# Side-chain edits in a minibinder against a Bacillales pentapeptide repeat protein

Target, a pentapeptide repeat-containing protein from Bacillales: MKDDIIKKLALHKQWIDSIGKTGERLVVDEVDFRSIDVAEYPLDQSRLIASSFDGMNLKDKDLYAAHLYSSTFRSANLENAIFIKSEASYADFSNANLQKTNFVKSSCFETVFVRVDLRKAKLVNALFYQADFRDADLQDADIRDSSFEEVLFRGAQLKGVTGLEEATIRSINIGTVEQPEILAGKEARNWLIQQIHTP

Starting minibinder, 88 residues: DDFDEDDFDPDMPKLGMISKTGKPVVGVPDGALEKVQKLPLKLLRHQVKFFEKMKDNVETSEEQKEKIKEYLEALKKRKEEKEEELKQ

Structure prediction before any mutation:
Amino acid sequence: MKDDIIKKLALHKQWIDSIGKTGERLVVDEVDFRSIDVAEYPLDQSRLIASSFDGMNLKDKDLYAAHLYSSTFRSANLENAIFIKSEASYADFSNANLQKTNFVKSSCFETVFVRVDLRKAKLVNALFYQADFRDADLQDADIRDSSFEEVLFRGAQLKGVTGLEEATIRSINIGTVEQPEILAGKEARNWLIQQIHTP
Amino acid sequence: DDFDEDDFDPDMPKLGMISKTGKPVVGVPDGALEKVQKLPLKLLRHQVKFFEKMKDNVETSEEQKEKIKEYLEALKKRKEEKEEELKQ
Repeated sequence: MKDDIIKKLALHKQWIDSIGKTGERLVVDEVDFRSIDVAEYPLDQSRLIASSFDGMNLKDKDLYAAHLYSSTFRSANLENAIFIKSEASYADFSNANLQKTNFVKSSCFETVFVRVDLRKAKLVNALFYQADFRDADLQDADIRDSSFEEVLFRGAQLKGVTGLEEATIRSINIGTVEQPEILAGKEARNWLIQQIHTP
Repeated sequence: DDFDEDDFDPDMPKLGMISKTGKPVVGVPDGALEKVQKLPLKLLRHQVKFFEKMKDNVETSEEQKEKIKEYLEALKKRKEEKEEELKQ
């Protein structure tokens, strides 16, 4: 199993380096990467479904256009990681360091960002449907052109967020999953403005 | 360069596309239904839960609402099959 994944990682590197002419795109499901050293292997454009990267050091990792459905990155270090055009629906980033990450054009349906550090992240032109940002630190993140619908924001730190005027805010939930408190339209925007300007 | 993978995921519905009115929509692309058989159980469980909540609440065409319902039924069936396999 582990040797098999390492071979697939090497084939993916050939595939990336050759722009698809040799090697083979990494396509794996339900893999535990925690015991596998991925430092020298590209992960961009891979399919990594329902796989675990929990606790790993993935600082600066390129995950451009990666398909990450249902994968976990709990407590991972993803500082400066690139998620441009990634498919991160149902992924779990709980407690991860996501400072300065780039989620431009990503899809984050029901993505779990509970207690994540997203300070200075680029959440630009991204889709956050029913994403969970409870207790997340979003200070100084850029959200322009992104869409938020039924997003959980209870306890999120939003001071210094930019791009609200360019974001589509449909609704937010400032309660719990079991006892929702849904704010929509102008009420949702007003709540966000207050949080952004919180001392 | 013909090596562009931006739309290279026939396994998944389009989730949260932004319509021309700025509202999120959900669409089931051609080919997604055939790929349900290959989905891992964890993703099947996530998608069943997601689409159960969404099936009557999305802003999309009636044609797409029917495709979403059909996709959900396929997901449920496959999820149950894989769960039964685990009992054996």

The site spans the target's strands and loops, where Ile49, Tyr69, Tyr90, Phe109, Leu127 and Tyr129 offer nonpolar surface alongside charged Arg47, Glu110 and Arg170. The binder meets it with its second helix, two strands and loops. All effects on binding described here, like the structures themselves, are computed predictions, not laboratory measurements.

## 1. Q64E

Binder Gln64, in the third helix, has no stable target contact. Computed binding is essentially unchanged, and the edit is not kept. Glutamate finds no partner either, which probably explains why the added charge matters little.

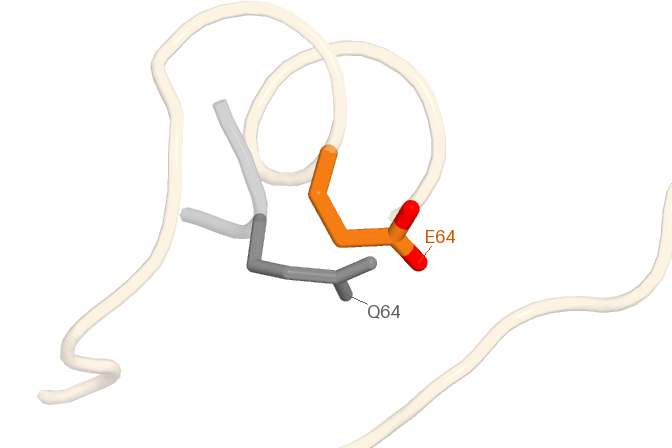
Q64E, with the old side chain gray and the new one orange; target residues, blue in close-ups, are too distant to appear. The close-ups each come from a single predicted structure, whose polar contacts are dashed; the discussion ignores those that don't recur across predictions.

## 2. P40K+L41K+F50L

Binder Pro40, just before the second helix, rests against target Asp29, Glu30, Ile49 and Ala50. Within that helix, Leu41 grazes target Glu30, and Phe50 contacts target Tyr90, Phe109, Glu110 and Tyr129. The modelled interface deteriorates sharply relative to the start. The mutant cannot be placed reliably; losing either proline's rigidity or the aromatic ring could be responsible.

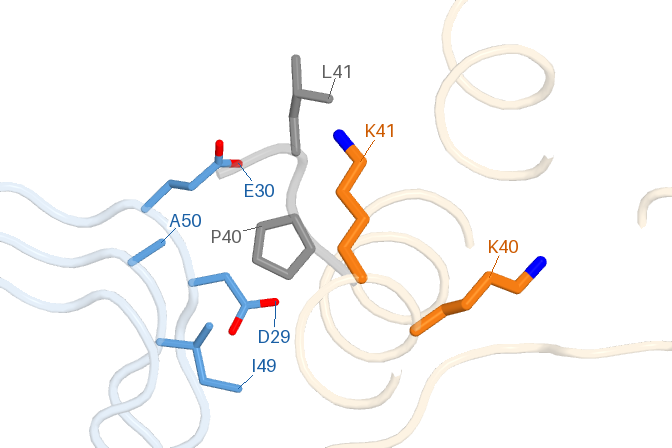
P40K+L41K overlaid on the earlier pose, near target Asp29, Glu30, Ile49 and Ala50.

## 3. L15P+K42M+K53T

Binder loop residue Leu15 touches target Tyr90 and Phe109. On the second helix, Lys42 contacts target Ala50 and hydrogen-bonds to the Ser70 backbone, while Lys53 forms a salt bridge with target Glu110 and a hydrogen bond with Gln130. The combination is expected to hurt greatly. No dependable arrangement emerges, perhaps because the lysines' polar bonds are lost or proline distorts the loop.

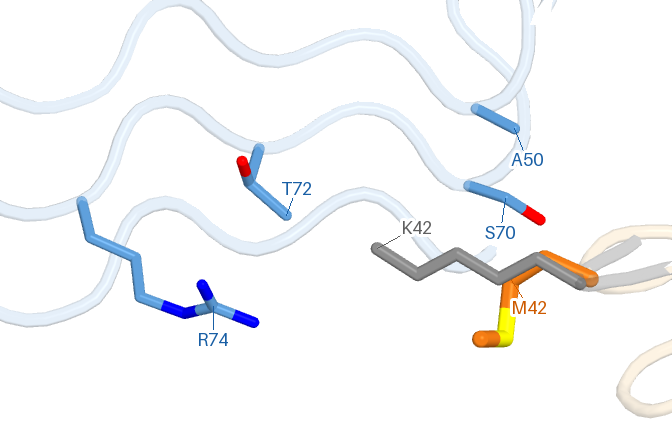
K42M overlaid on the earlier pose, near target Ala50, Ser70, Thr72 and Arg74.

## 4. L43H

Leu43, on the binder's second helix, nestles among target Ile49, Tyr69 and Tyr90. Computed binding goes down steeply. The binder's position becomes uncertain, suggesting that a polar ring suits this hydrophobic patch poorly.

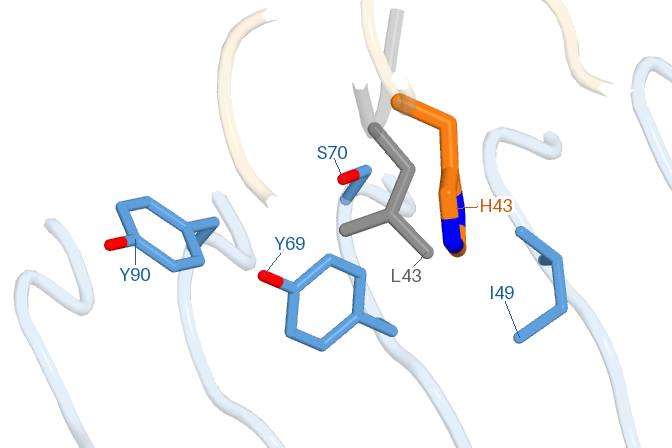
L43H beside target Ile49, Tyr69, Ser70 and Tyr90.

## 5. M17F+K23Y+P24A

In the binder's strands, Met17 grazes target Leu127, Lys23 lies against target Arg170, and Pro24 skims target Glu149 and Arg170. The modelled interaction gets much stronger, making this the best design so far.

Phe17 remains marginal, but Tyr23 contacts target Thr168 and Arg170, and Ala24 meets target Tyr129. Binder Asp11 gains packing with target Arg47 and a hydrogen bond to His67, and binder Lys14 reaches target Glu87. Tyrosine plausibly replaces charge repulsion with a ring that suits arginine, and removing proline may relax the strand, although no edit is isolated.

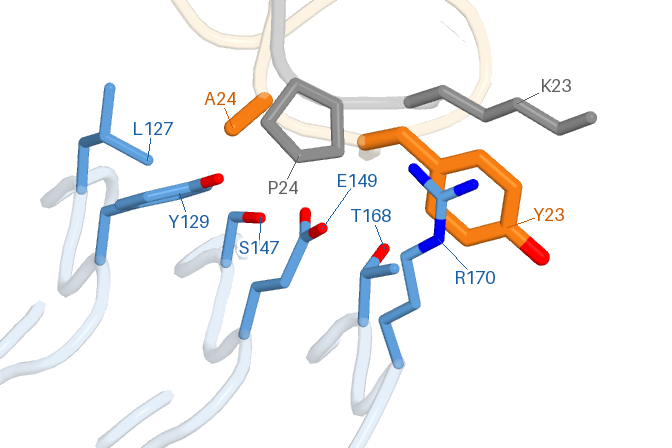
K23Y+P24A among target Leu127, Tyr129, Ser147, Glu149, Thr168 and Arg170.

## 6. L41Y+F50V+E59L

Binder Leu41 brushes target Glu30, Phe50 occupies the target's aromatic cluster, and loop residue Glu59 forms a salt bridge with target Arg170. Against mutant 5, computed binding drops a long way. The binder shifts: Tyr41 stays peripheral, Val50 keeps target Tyr90 and Glu110 but misses Phe109 and Tyr129, and positions 11 and 59 lose their salt bridges. Valine is probably too short to span the cluster, though the lost charge pairs may also matter.

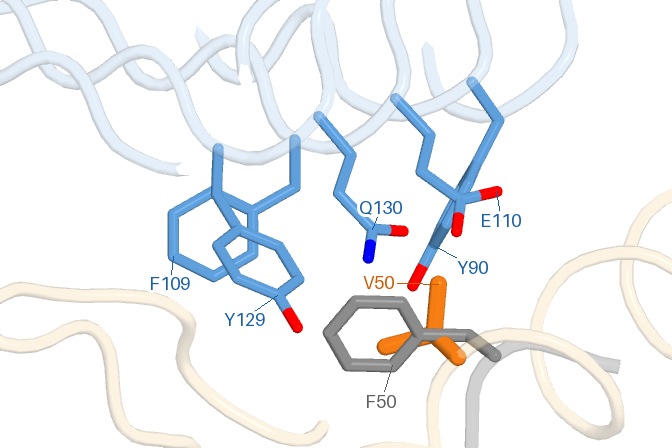
F50V facing target Tyr90, Phe109, Glu110, Tyr129 and Gln130.

## 7. I18V+F50L+K53L

Ile18, in the binder's first strand, contacts target Leu127 and Ser147; binder Phe50 meets the aromatic cluster, and Lys53 bonds to target Glu110 and Gln130. The modelled interaction gets far weaker. Without a trustworthy placement, reduced packing and the removal of a salt bridge are only candidate explanations.

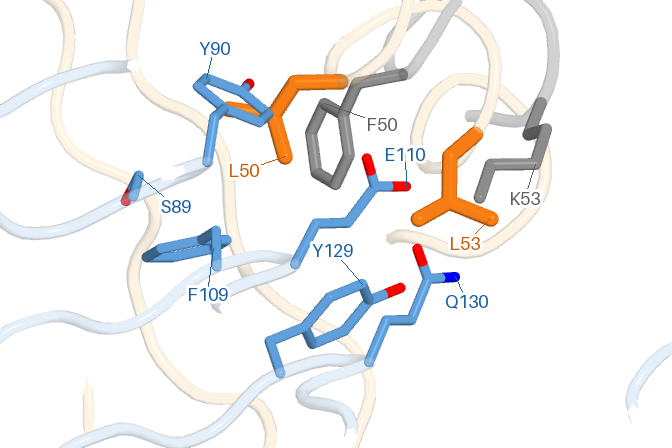
F50L+K53L overlaid on the earlier pose, near target Tyr90, Phe109, Glu110, Tyr129 and Gln130.

## 8. L43M

Binder Leu43 still sits against target Ile49, Tyr69 and Tyr90. Methionine is expected to hurt severely, and the mutant has no well-defined position. Since both a polar and a nonpolar replacement fare badly, the patch seems to need leucine's branched shape as well as its hydrophobicity.

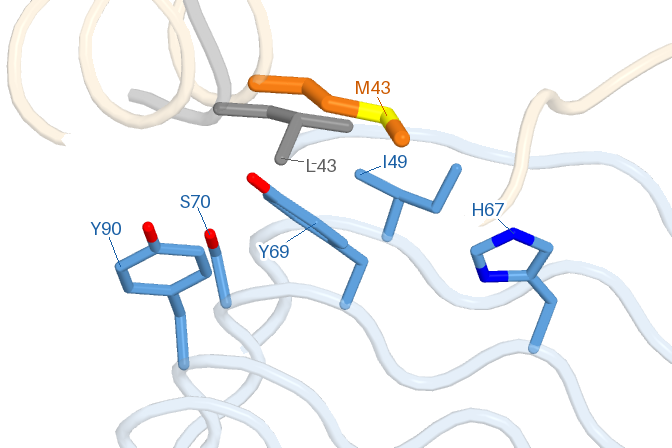
L43M beside target Ile49, His67, Tyr69, Ser70 and Tyr90.

## 9. G16Q+Y23F+V58P

Binder Gly16, in the first strand, skims target Phe109 and Leu127; Tyr23 contacts target Thr168 and Arg170; loop residue Val58 has no regular partner. The modelled interface deteriorates. Gln16 only brushes target Phe109, Phe23 only brushes target Arg170, and Pro58 stays unengaged. Binder Ile18 loses its packing and Gly22 its backbone hydrogen bond to target Ser147. The missing hydroxyl or the added bulk at position 16 may unseat the strands.

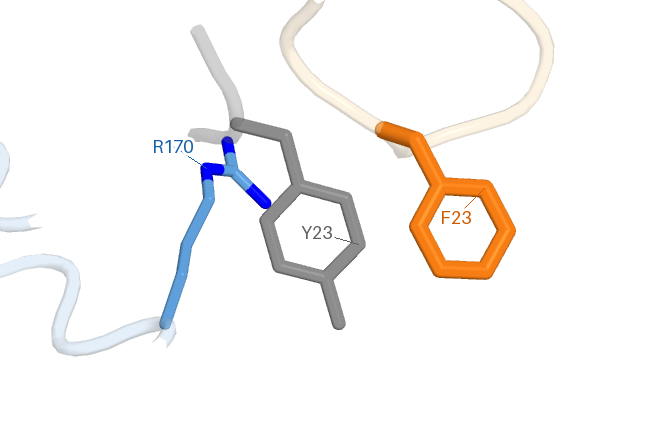
Y23F near target Arg170, with the old binder overlaid on the new pose.

## 10. K42N+F50N+E59D

Binder Lys42 bonds to the target's Ser70 backbone, Phe50 covers the aromatic cluster, and Glu59 pairs with target Arg170. Computed binding falls sharply. The complex is too uncertain to assign contacts, but all three replacements are smaller and may fall short of their partners.

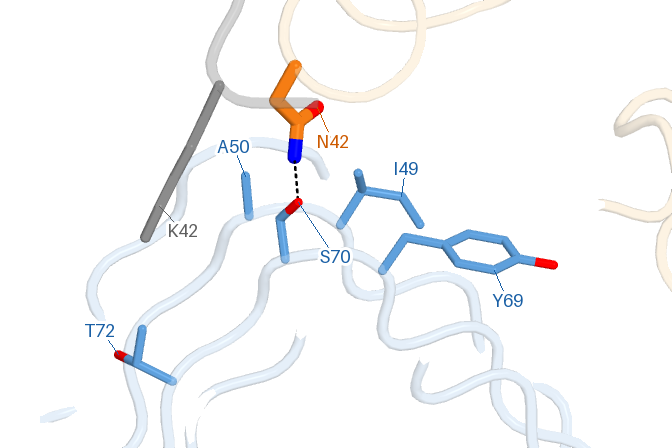
K42N near target Ile49, Ala50, Tyr69, Ser70 and Thr72.

## 11. V26A

Val26, in the binder's second strand, leans on target Phe109 and Tyr129. The modelled interaction weakens greatly. Alanine holds neither ring, and binder Asp11 loses its links to target Arg47 and His67. Valine's two extra methyl groups probably supply packing that new contacts from binder Met12 and Met54 cannot replace.

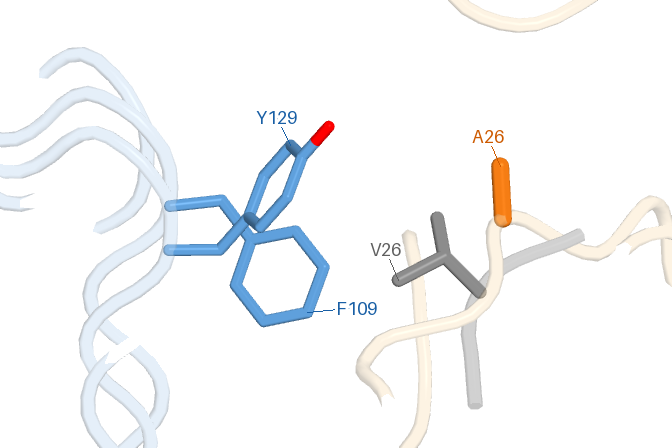
V26A opposite target Phe109 and Tyr129.

## 12. G16D

Binder Gly16 makes glancing contact with target Phe109 and Leu127. This edit is expected to hurt badly. Asp16 presses against target Phe109, and binder Asp11 again lets go of target Arg47 and His67. A carboxylate on nonpolar surface is likely costly, and mutant 9 is also consistent with polar bulk being unwelcome here.

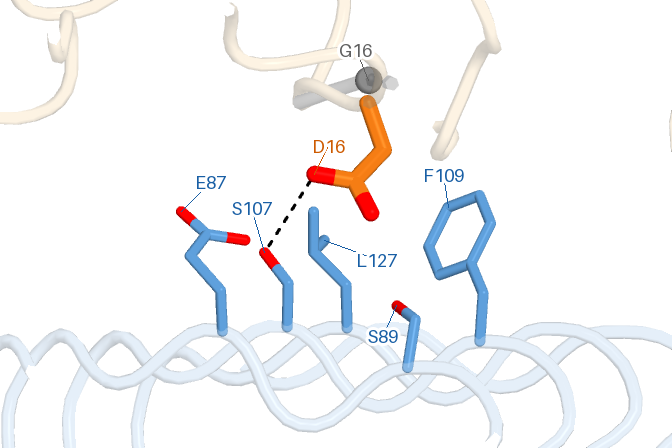
G16D among target Glu87, Ser89, Ser107, Phe109 and Leu127.

## 13. L15F

Binder Leu15 lies against target Tyr90 and Phe109. The modelled interface improves, and this mutant replaces mutant 5 as the best design so far. Phe15 merely grazes target Phe109, so its own contacts do not explain the gain.

Elsewhere, binder Ile18 gains target Ala126, Met54 meets target Tyr129, and the Gly22 backbone bonds to target Thr168. These may outweigh the loss of binder Asp11's bonds to target Arg47 and His67, and of Ala24's contact with target Tyr129.

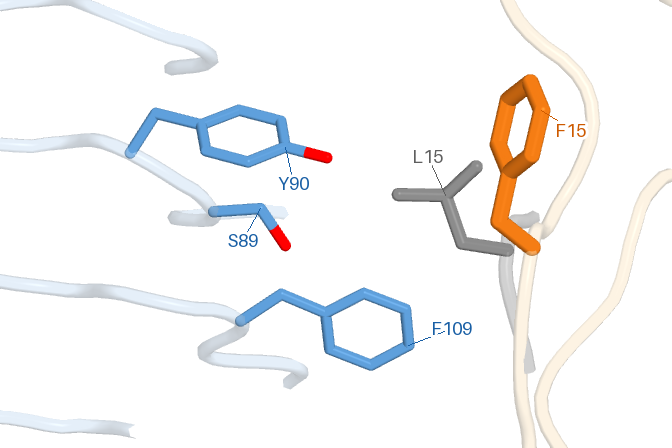
L15F beside target Ser89, Tyr90 and Phe109.

## 14. V58K

Binder Val58 sits in a loop without lasting target contact. Computed binding stays about level with mutant 13, which is retained. Lysine is equally unengaged, the likely reason for the neutral result.

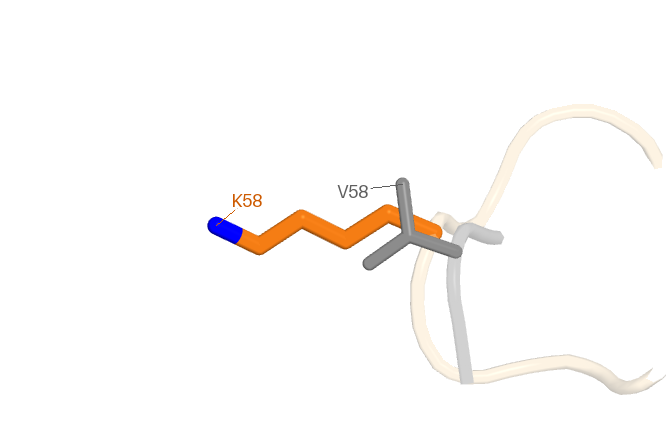
V58K, with no target residue near enough to draw.

## 15. D2F+K38S+N57R

In the binder's loops, Asp2 has no stable partner and Asn57 skims target Tyr129; Lys38, in the first helix, brushes target Asp29 and Arg47. Computed binding goes down. Ser38 remains marginal, while Phe2 reaches target Ile16, Ile19 and Gln45, and Arg57 forms a salt bridge with target Glu150. These added contacts leave the decline unexplained.

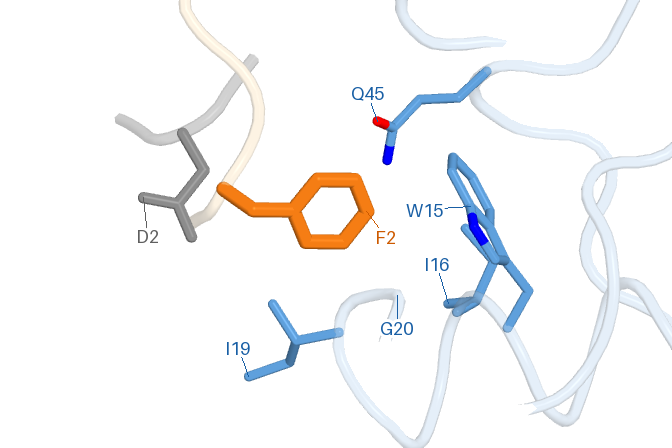
D2F near target Trp15, Ile16, Ile19, Gly20 and Gln45.

## The final design and what the target favors

The best design overall is mutant 13, carrying L15F+M17F+K23Y+P24A, with predicted binding far better than the start.

Final sequence: DDFDEDDFDPDMPKFGFISKTGYAVVGVPDGALEKVQKLPLKLLRHQVKFFEKMKDNVETSEEQKEKIKEYLEALKKRKEEKEEELKQ

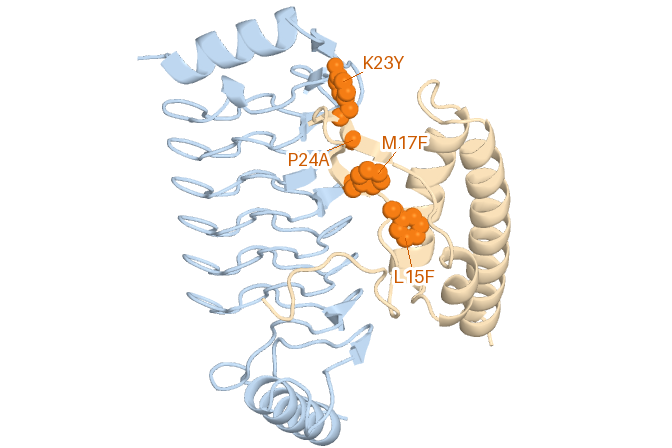
The final complex, with the target pale blue, the binder pale orange and side chains that differ from the start as orange spheres.

The predictions favor closely fitted nonpolar side chains on the target's aromatic surface. Single edits support leucine at binder position 43, against target Ile49, Tyr69 and Tyr90, and valine at 26, against target Phe109 and Tyr129. They also favor glycine over aspartate at 16, and phenylalanine at 15, apparently through indirect effects.

Combined edits suggest, less firmly, keeping binder Phe50 across the aromatic cluster, Pro40 before the helix, Ile18 on target Leu127 and Tyr23 beside target Arg170. They likewise point to long charged side chains at binder positions 42, 53 and 59, reaching target Ser70, Glu110 and Arg170 respectively.

The predictions disfavor shrinking or reshaping the hydrophobic anchors and placing polar groups on nonpolar patches. Charge edits away from the interface change little, and extra peripheral contacts need not strengthen computed binding.